The target was the lysozyme inhibitor LprI-like N-terminal domain-containing protein of Burkholderia stagnalis: MPIASAQQKVDPIEAQANACLAAPAGQTTSGMIACSHQAYVAYDKRMNEVYQRVMRSADPQTRELIRQAQRQWLAYRDAQRKADNGPWRADRGSIASVDIEALNVDAIRARIQELDYYAR

The starting design was a 92-residue minibinder: SVEERYDVLFAHYGNYDRNYAYLSRQSIEQLRALRALIERKIREVQERGERERARQRRRGEEPRTPFGLGLRYYVLKVILKVTLDVLRAKLS

This is the structural model for those sequences.
């Protein structure tokens, strides 16, 4: 299955990732990592946009609770990245690097969905 | 091992000529084992993607294929093609 399917709606971030992977530069392991990182950066921007919508629309108590949750989520993300880039990574091939980058994209997509629930 | 050969293909998935040359040095038996491994991984990715989408539907969420599964499916299809091309050439 491609990242972007023939579904009704195509997420622009997924469409850009598919275009990146299809280009000659995306057809190596290092290129695949770079394409996935580009998608991650775009999703990070989207996460911040959704977070700001929650801050504008939620009641004050909910805003504070979500602010605290977001701080902990970001701290967790940073700590996980340190582990991913630590001694464990040194014994892994390029496949692990691809897998880790993809897991990071999926984690931030999941966080966006959680925040979006509160912005409704 | 067959897993080691798979890792080589995966690392160079977009370099058809490199993978073709590498696979041309393998025996027909080794290529058949590699094809079977790649086909099994494709089925696993498809099954895992469907399980996740079904879970999302039960939760009232919009079903989406996880990014990592989509990426892996794409690469698996590419390396399957070069494996089949070499097999076809050896069996012709």
């Amino acid at each position: 299955m491609p990242i972007a399917s023939a579904q009704q709606k195509v997420d622009p971030i997924e469409a850009q990732a598919n275009a990146c992977l299809a280009a000659p530069a995306g057809q190596t392991t290092s290129g695949m990592i770079a394409c996935s990182h580009q998608a991650y950066v775009a999703y990070d921007k989207r996460m911040n946009e959704v977070y700001q919508r929650v801050m504008r629309s939620a009641d004050p108590q909910t805003r504070e609770l979500i602010r605290q949750a977001q701080r902990q989520w970001l701290a967790y993300r940073d700590a996980q990245r340190k582990a991913d880039n630590g001694p464990w990574r040194a014994d892994r091939g390029s496949i692990a690097s691809v897998d880790i980058e993809a897991l990071n994209v999926d984690a931030i997509r999941a966080r966006i969905q959680e925040l979006d629930y509160y912005a409704r | 091992s067959v897993e080691e050969r798979y890792d080589v293909l995966f690392a160079h998935y977009g370099n058809y000529d490199r993978n073709y040359a590498y696979l041309s040095r393998q025996s027909i038996e080794q290529l058949r084992a590699l094809r079977a491994l790649i086909e099994r991984k494709i089925r696993e990715v498809q099954e895992r993607g469907e399980r996740e989408r079904a879970r999302q539907r039960r939760r009232g969420e919009e079903p989406r294929t996880p990014f990592g599964l989509g990426l892996r499916y794409y690469v698996l299809k590419v390396i399957l093609k070069v494996t089949l091309d070499v097999l076809r050439a050896k069996l012709s």

The site was largely helical. The binder's first helix and following loop met target Q27, T29, M32 and I95. Its fourth helix and preceding loop lay across a nonpolar patch, including target L21, A102 and V105, bordered by the charged E14, D99, D106 and R109. All structures were computed, and every outcome was inferred from them rather than measured.

## Mutant 1: G14S

G14S was predicted to be damaging. In the loop after the first helix, binder G14 had formed a main-chain hydrogen bond with target Q27. With serine, the binder could not be placed reliably.

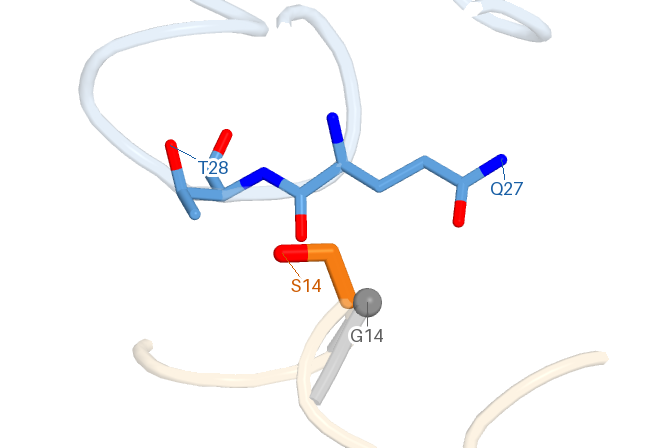
G14S overlaid on the earlier pose near target Q27 and T28, with the old side chain gray, the new one orange and target residues blue. Each close-up shows one of several predicted models, with close polar atoms joined by dashes; the text counts only contacts that most of the models share.

## Mutant 2: G14Q

Glutamine at the same position was predicted to be severely damaging. Again no dependable complex emerged. The close approach to target Q27 may have left little room for a side chain.

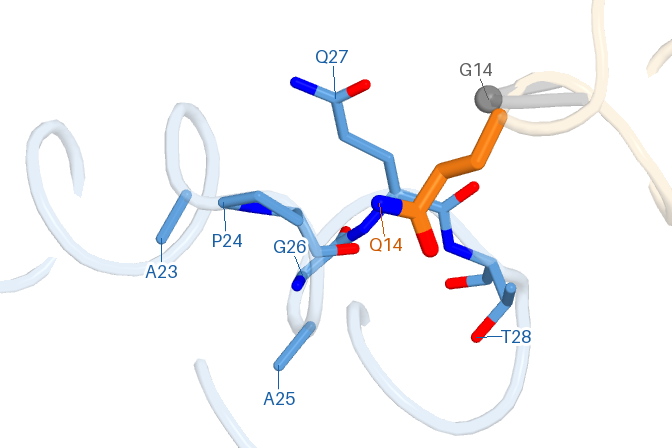
G14Q overlaid on the earlier pose near target G26, Q27 and T28.

## Mutant 3: G14K

G14K was also predicted to be damaging, and its placement was uncertain. Three different side chains had fared poorly, suggesting that the loop depended on glycine's small size or backbone freedom. The starting sequence remained the working design.

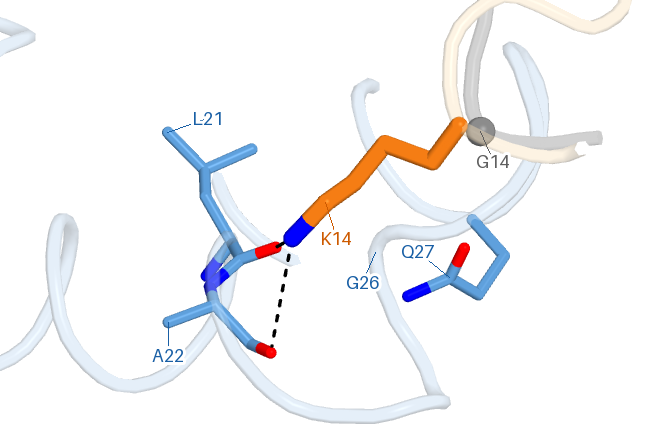
G14K with target L21, A22, G26 and Q27.

## Mutant 4: G70N/Y74G

The fourth-helix pair G70N/Y74G was predicted to be tolerated, without benefit, and was not kept. Binder N70 gained a hydrogen bond to target E14, while removing the tyrosine ended a glancing contact with target L21 and A22. The two effects may have been small or may have cancelled.

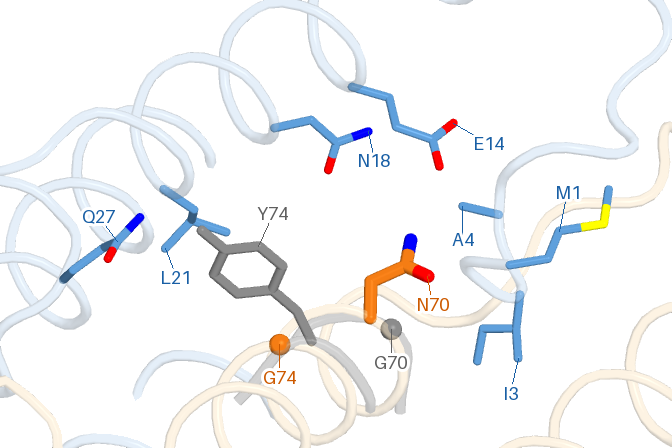
G70N/Y74G with target M1, I3, E14, N18 and L21.

## Mutant 5: R53H/G68D

R53H/G68D was predicted to be highly damaging and gave no trustworthy pose. Binder R53, in the third helix, had only grazed target M1, whereas the backbone of binder G68 had hydrogen-bonded to target D106. An aspartate there could crowd and repel that carboxylate, although neither substitution was tested alone.

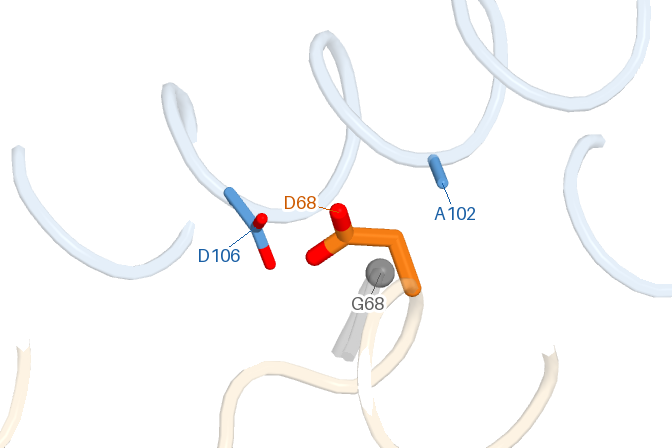
G68D with target A102 and D106.

## Mutant 6: H12D

The loop substitution H12D was predicted to be neutral and was set aside. Histidine had lacked a stable partner, and aspartate hydrogen-bonded to target S94. Binder L71 and V75 gained packing against target A102 and I95, respectively, but binder Y13 lost its contact with target T28.

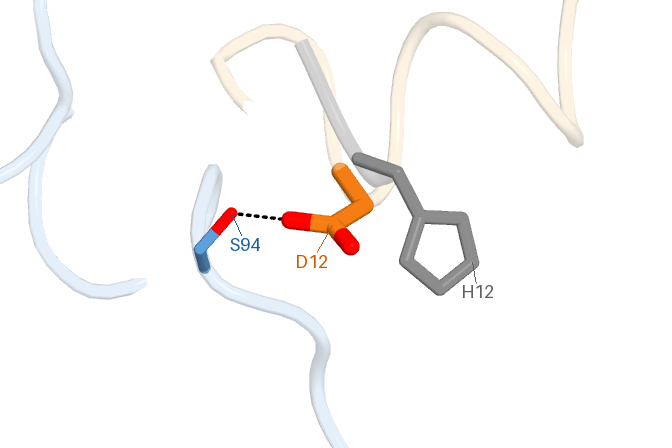
H12D near target S94, with the old binder overlaid on the new pose.

## Mutant 7: G70I

G70I was predicted to be strongly advantageous, and the mutant became the working design. Glycine had only brushed target M1 and I3. Isoleucine rested against target E14, which also gained hydrogen bonds to binder T65, although contacts with target T28 and M32 were lost elsewhere. The larger side chain probably filled space beside the glutamate's methylene groups, and replacing glycine may have steadied the helix.

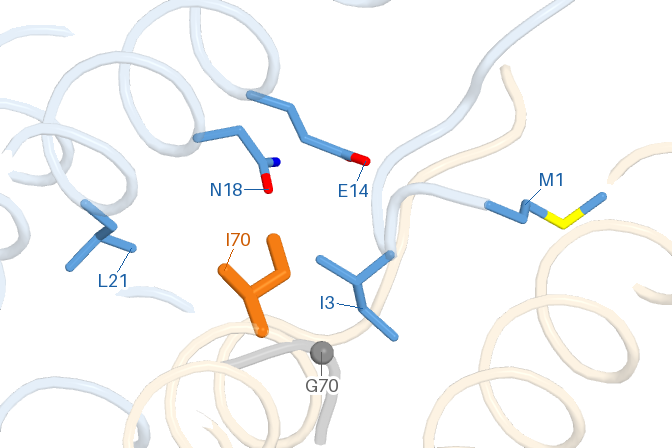
G70I with target M1, I3, E14, N18 and L21.

## Mutant 8: E62D

E62D, in the loop before the fourth helix, was predicted to be tolerated but no better, and was not retained. The shorter acid no longer lay near the like charge of target D11, so that repulsion apparently cost little.

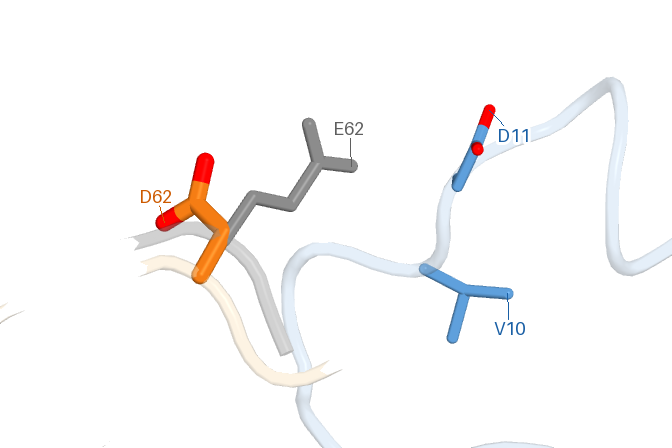
E62D with target V10 and D11.

## Mutant 9: H12D

Tried again alongside binder I70, H12D was predicted to be advantageous and was carried forward. Aspartate once more supplied the hydrogen bond to target S94 that histidine lacked, and this time the backbone of binder Y13 bonded to S94 too. The paired bonds may have anchored the loop. A substitution's value can thus depend on its background.

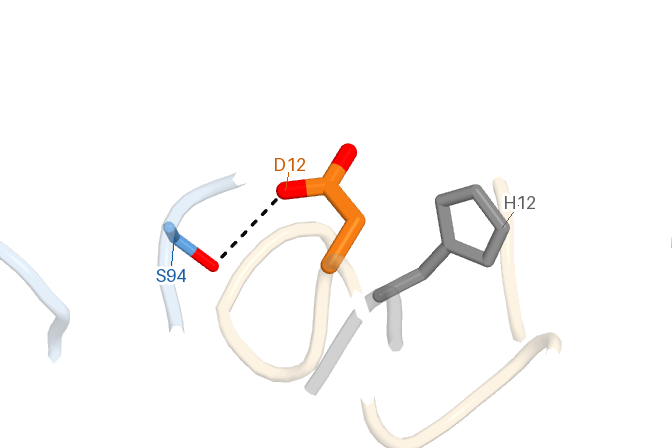
H12D with target S94.

## Mutant 10: P66Y

P66Y left the prediction essentially unchanged and was not adopted. The loop proline had skimmed target D106 and R109, and tyrosine lay more fully against D106. An aromatic ring may gain little from covering a charged group.

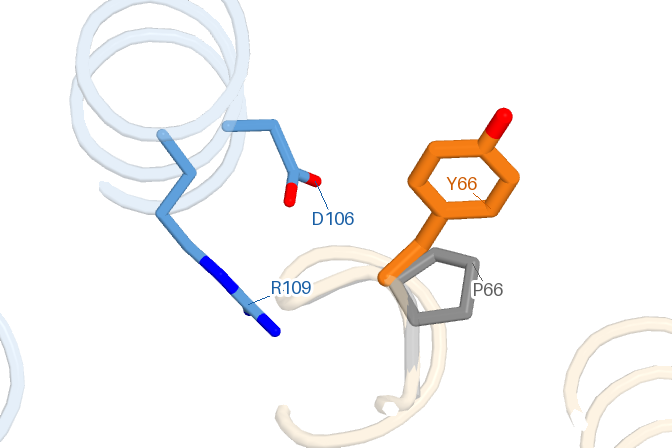
P66Y with target D106 and R109.

## Mutant 11: Y13P

Y13P was predicted to be advantageous and joined the working design. By then the tyrosine lay against target T29, M32, S94, I95 and V98. Proline kept only the I95 contact and gave up the backbone bond to S94, while binder V78 reached target M32. Contacts alone did not explain the gain; proline may have held the loop in a suitable shape.

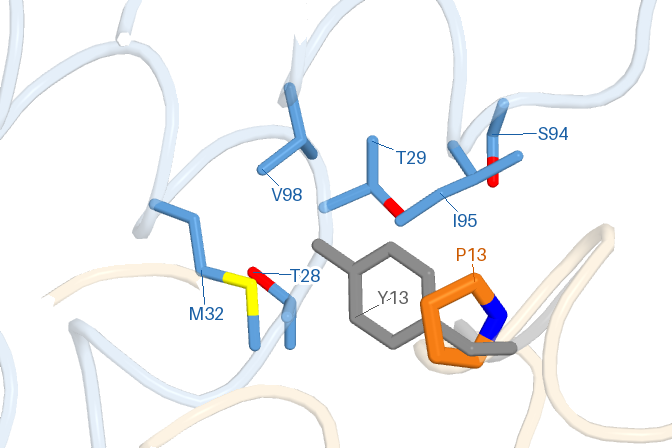
Y13P with target T29, M32, S94, I95 and V98.

## Mutant 12: L71H/V75Y

Together, L71H/V75Y were predicted to be severely damaging. Histidine lost leucine's contact with target L21 but hydrogen-bonded to target S36 and the V98 backbone, and tyrosine added V98 to valine's partners, target M32 and I95. Meanwhile, binder A11 lost its main-chain bonds to target S94 and I95. The bulkier helix face may have displaced that neighboring segment, though neither substitution could be blamed alone.

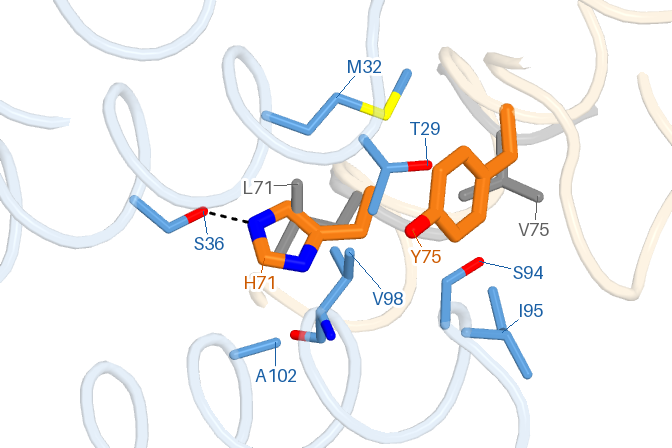
L71H/V75Y with target M32, S36, I95, V98 and A102.

## Mutant 13: R57L/E62D

R57L/E62D was predicted to be neutral and was not kept. In the third helix, arginine's packing against target Q8 gave way to a faint leucine contact with target Q7, while binder D62 withdrew from target D11. A new salt bridge between binder R53 and target E14 brought no net benefit.

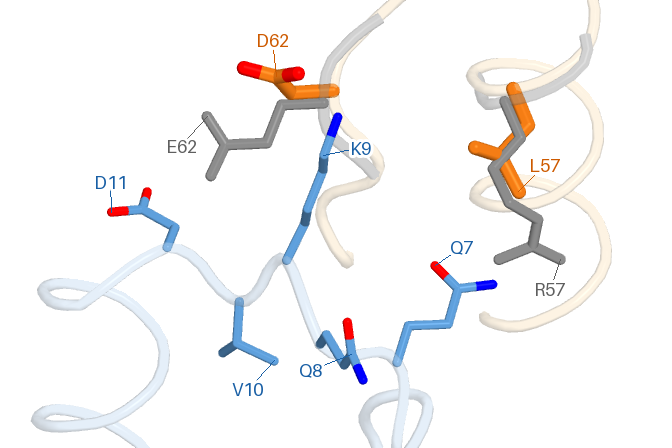
R57L/E62D with target Q7, Q8 and D11.

## Mutant 14: L71Y

The prediction for L71Y was damaging. Tyrosine retained leucine's contacts with target V98 and A102 and exchanged target L21 for packing and a hydrogen bond with target D99. That bond probably could not repay the cost of fitting a large ring into a mostly nonpolar space.

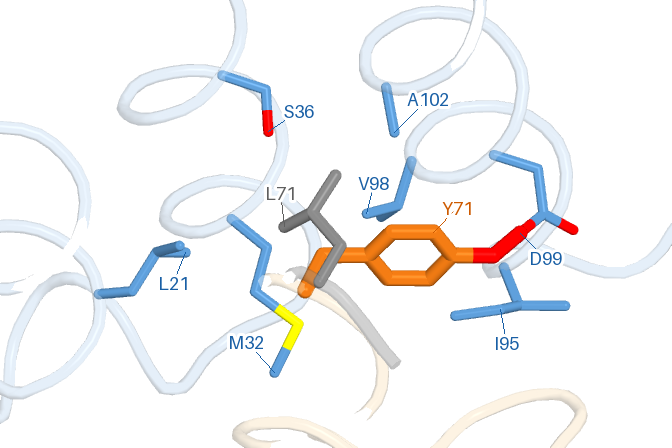
L71Y with target L21, V98, D99 and A102.

## Mutant 15: F10M/L71V

F10M/L71V was predicted to be advantageous, and both substitutions were retained. In the first helix, methionine preserved phenylalanine's contact with target I95, while valine kept only target A102 among leucine's partners. Binder A11 lost its bond to target I95 but added one to S94, and binder D12 bonded to target T29. Less bulky nonpolar side chains may have let the surfaces settle together, but their separate contributions were unresolved.

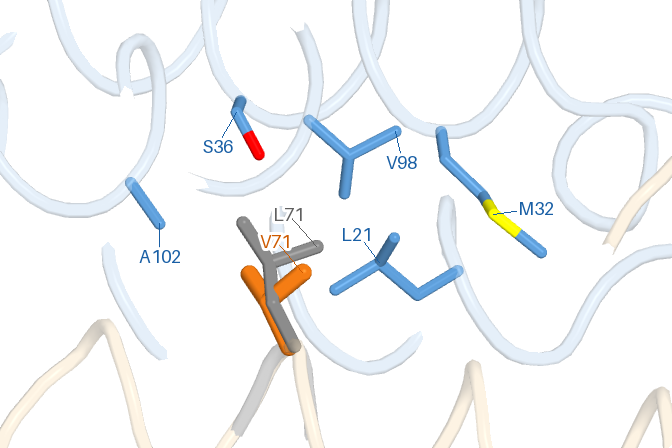
L71V with target L21, V98 and A102.

## Mutant 16: Y73I

Y73I was predicted to be tolerated without improvement, so the working design stood. Neither side chain held a persistent target contact from this fourth-helix position, which probably explained the indifference.

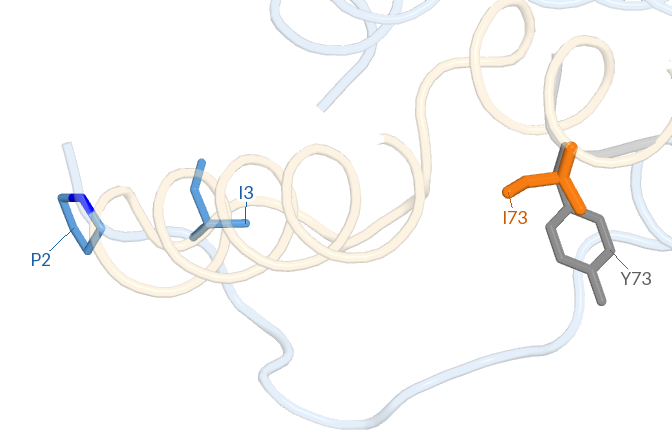
Y73I with target P2 and I3.

## Mutant 17: G14E/F67I

G14E/F67I was predicted to be damaging. Glycine's backbone bond to target T29 was replaced by glutamate packing against target T28 and T29 and bonding to the T29 backbone. Isoleucine lost the phenyl ring's contacts with target A17, S36 and A39 and instead met the charged target E14, D106 and R109. Either poorer nonpolar packing or a strained loop could have been responsible.

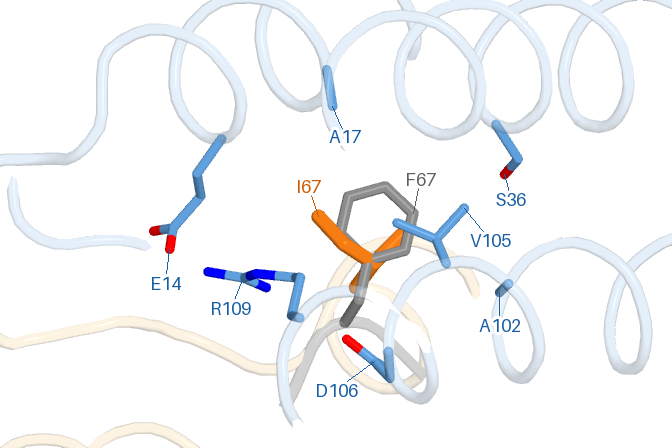
F67I with target E14, A17, S36, A102, V105, D106 and R109.

## The resulting design

The best design carried F10M/H12D/Y13P/G70I/L71V and was predicted to be far better than the start, with a confidently modelled interface: SVEERYDVLMADPGNYDRNYAYLSRQSIEQLRALRALIERKIREVQERGERERARQRRRGEEPRTPFGLIVRYYVLKVILKVTLDVLRAKLS

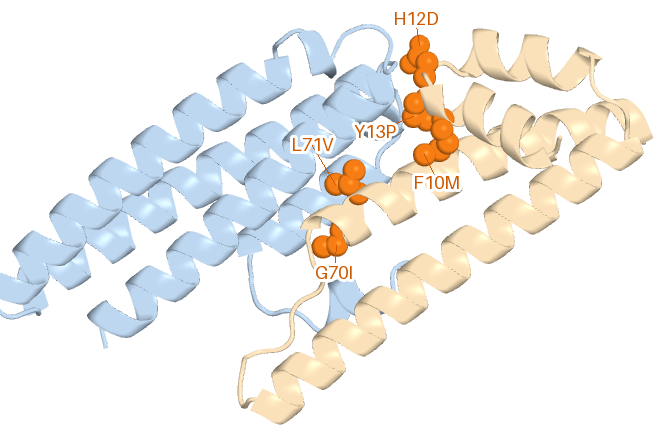
The final complex, with the target pale blue, the binder pale orange and side chains differing from the start as orange spheres.

The predictions favored a nonpolar, closely fitted face on the binder's fourth helix: aromatic F67 among target A17, A39, A102 and V105, isoleucine at 70 against target E14, compact V71 against target A102, and V75 and V78 against target M32. Around this face, binder R72 paired with target D99, binder R64 with target D11, binder Y74 with target N18, and the backbone of binder G68 with target D106.

At the end of the first helix and in its loop, the favored binder had nonpolar M10 and rigid P13 against target I95, a hydrogen-bond acceptor at 12 for target T29 and S94, and glycine at 14.

The predictions disfavored side chains at binder position 14 and a large polar ring at 71. G68D, V75Y and F67I also warranted caution, although each appeared only within a damaging pair. Substitutions at binder positions 57, 62, 66 and 73 made little difference, and added hydrogen bonds alone did not ensure better predicted binding.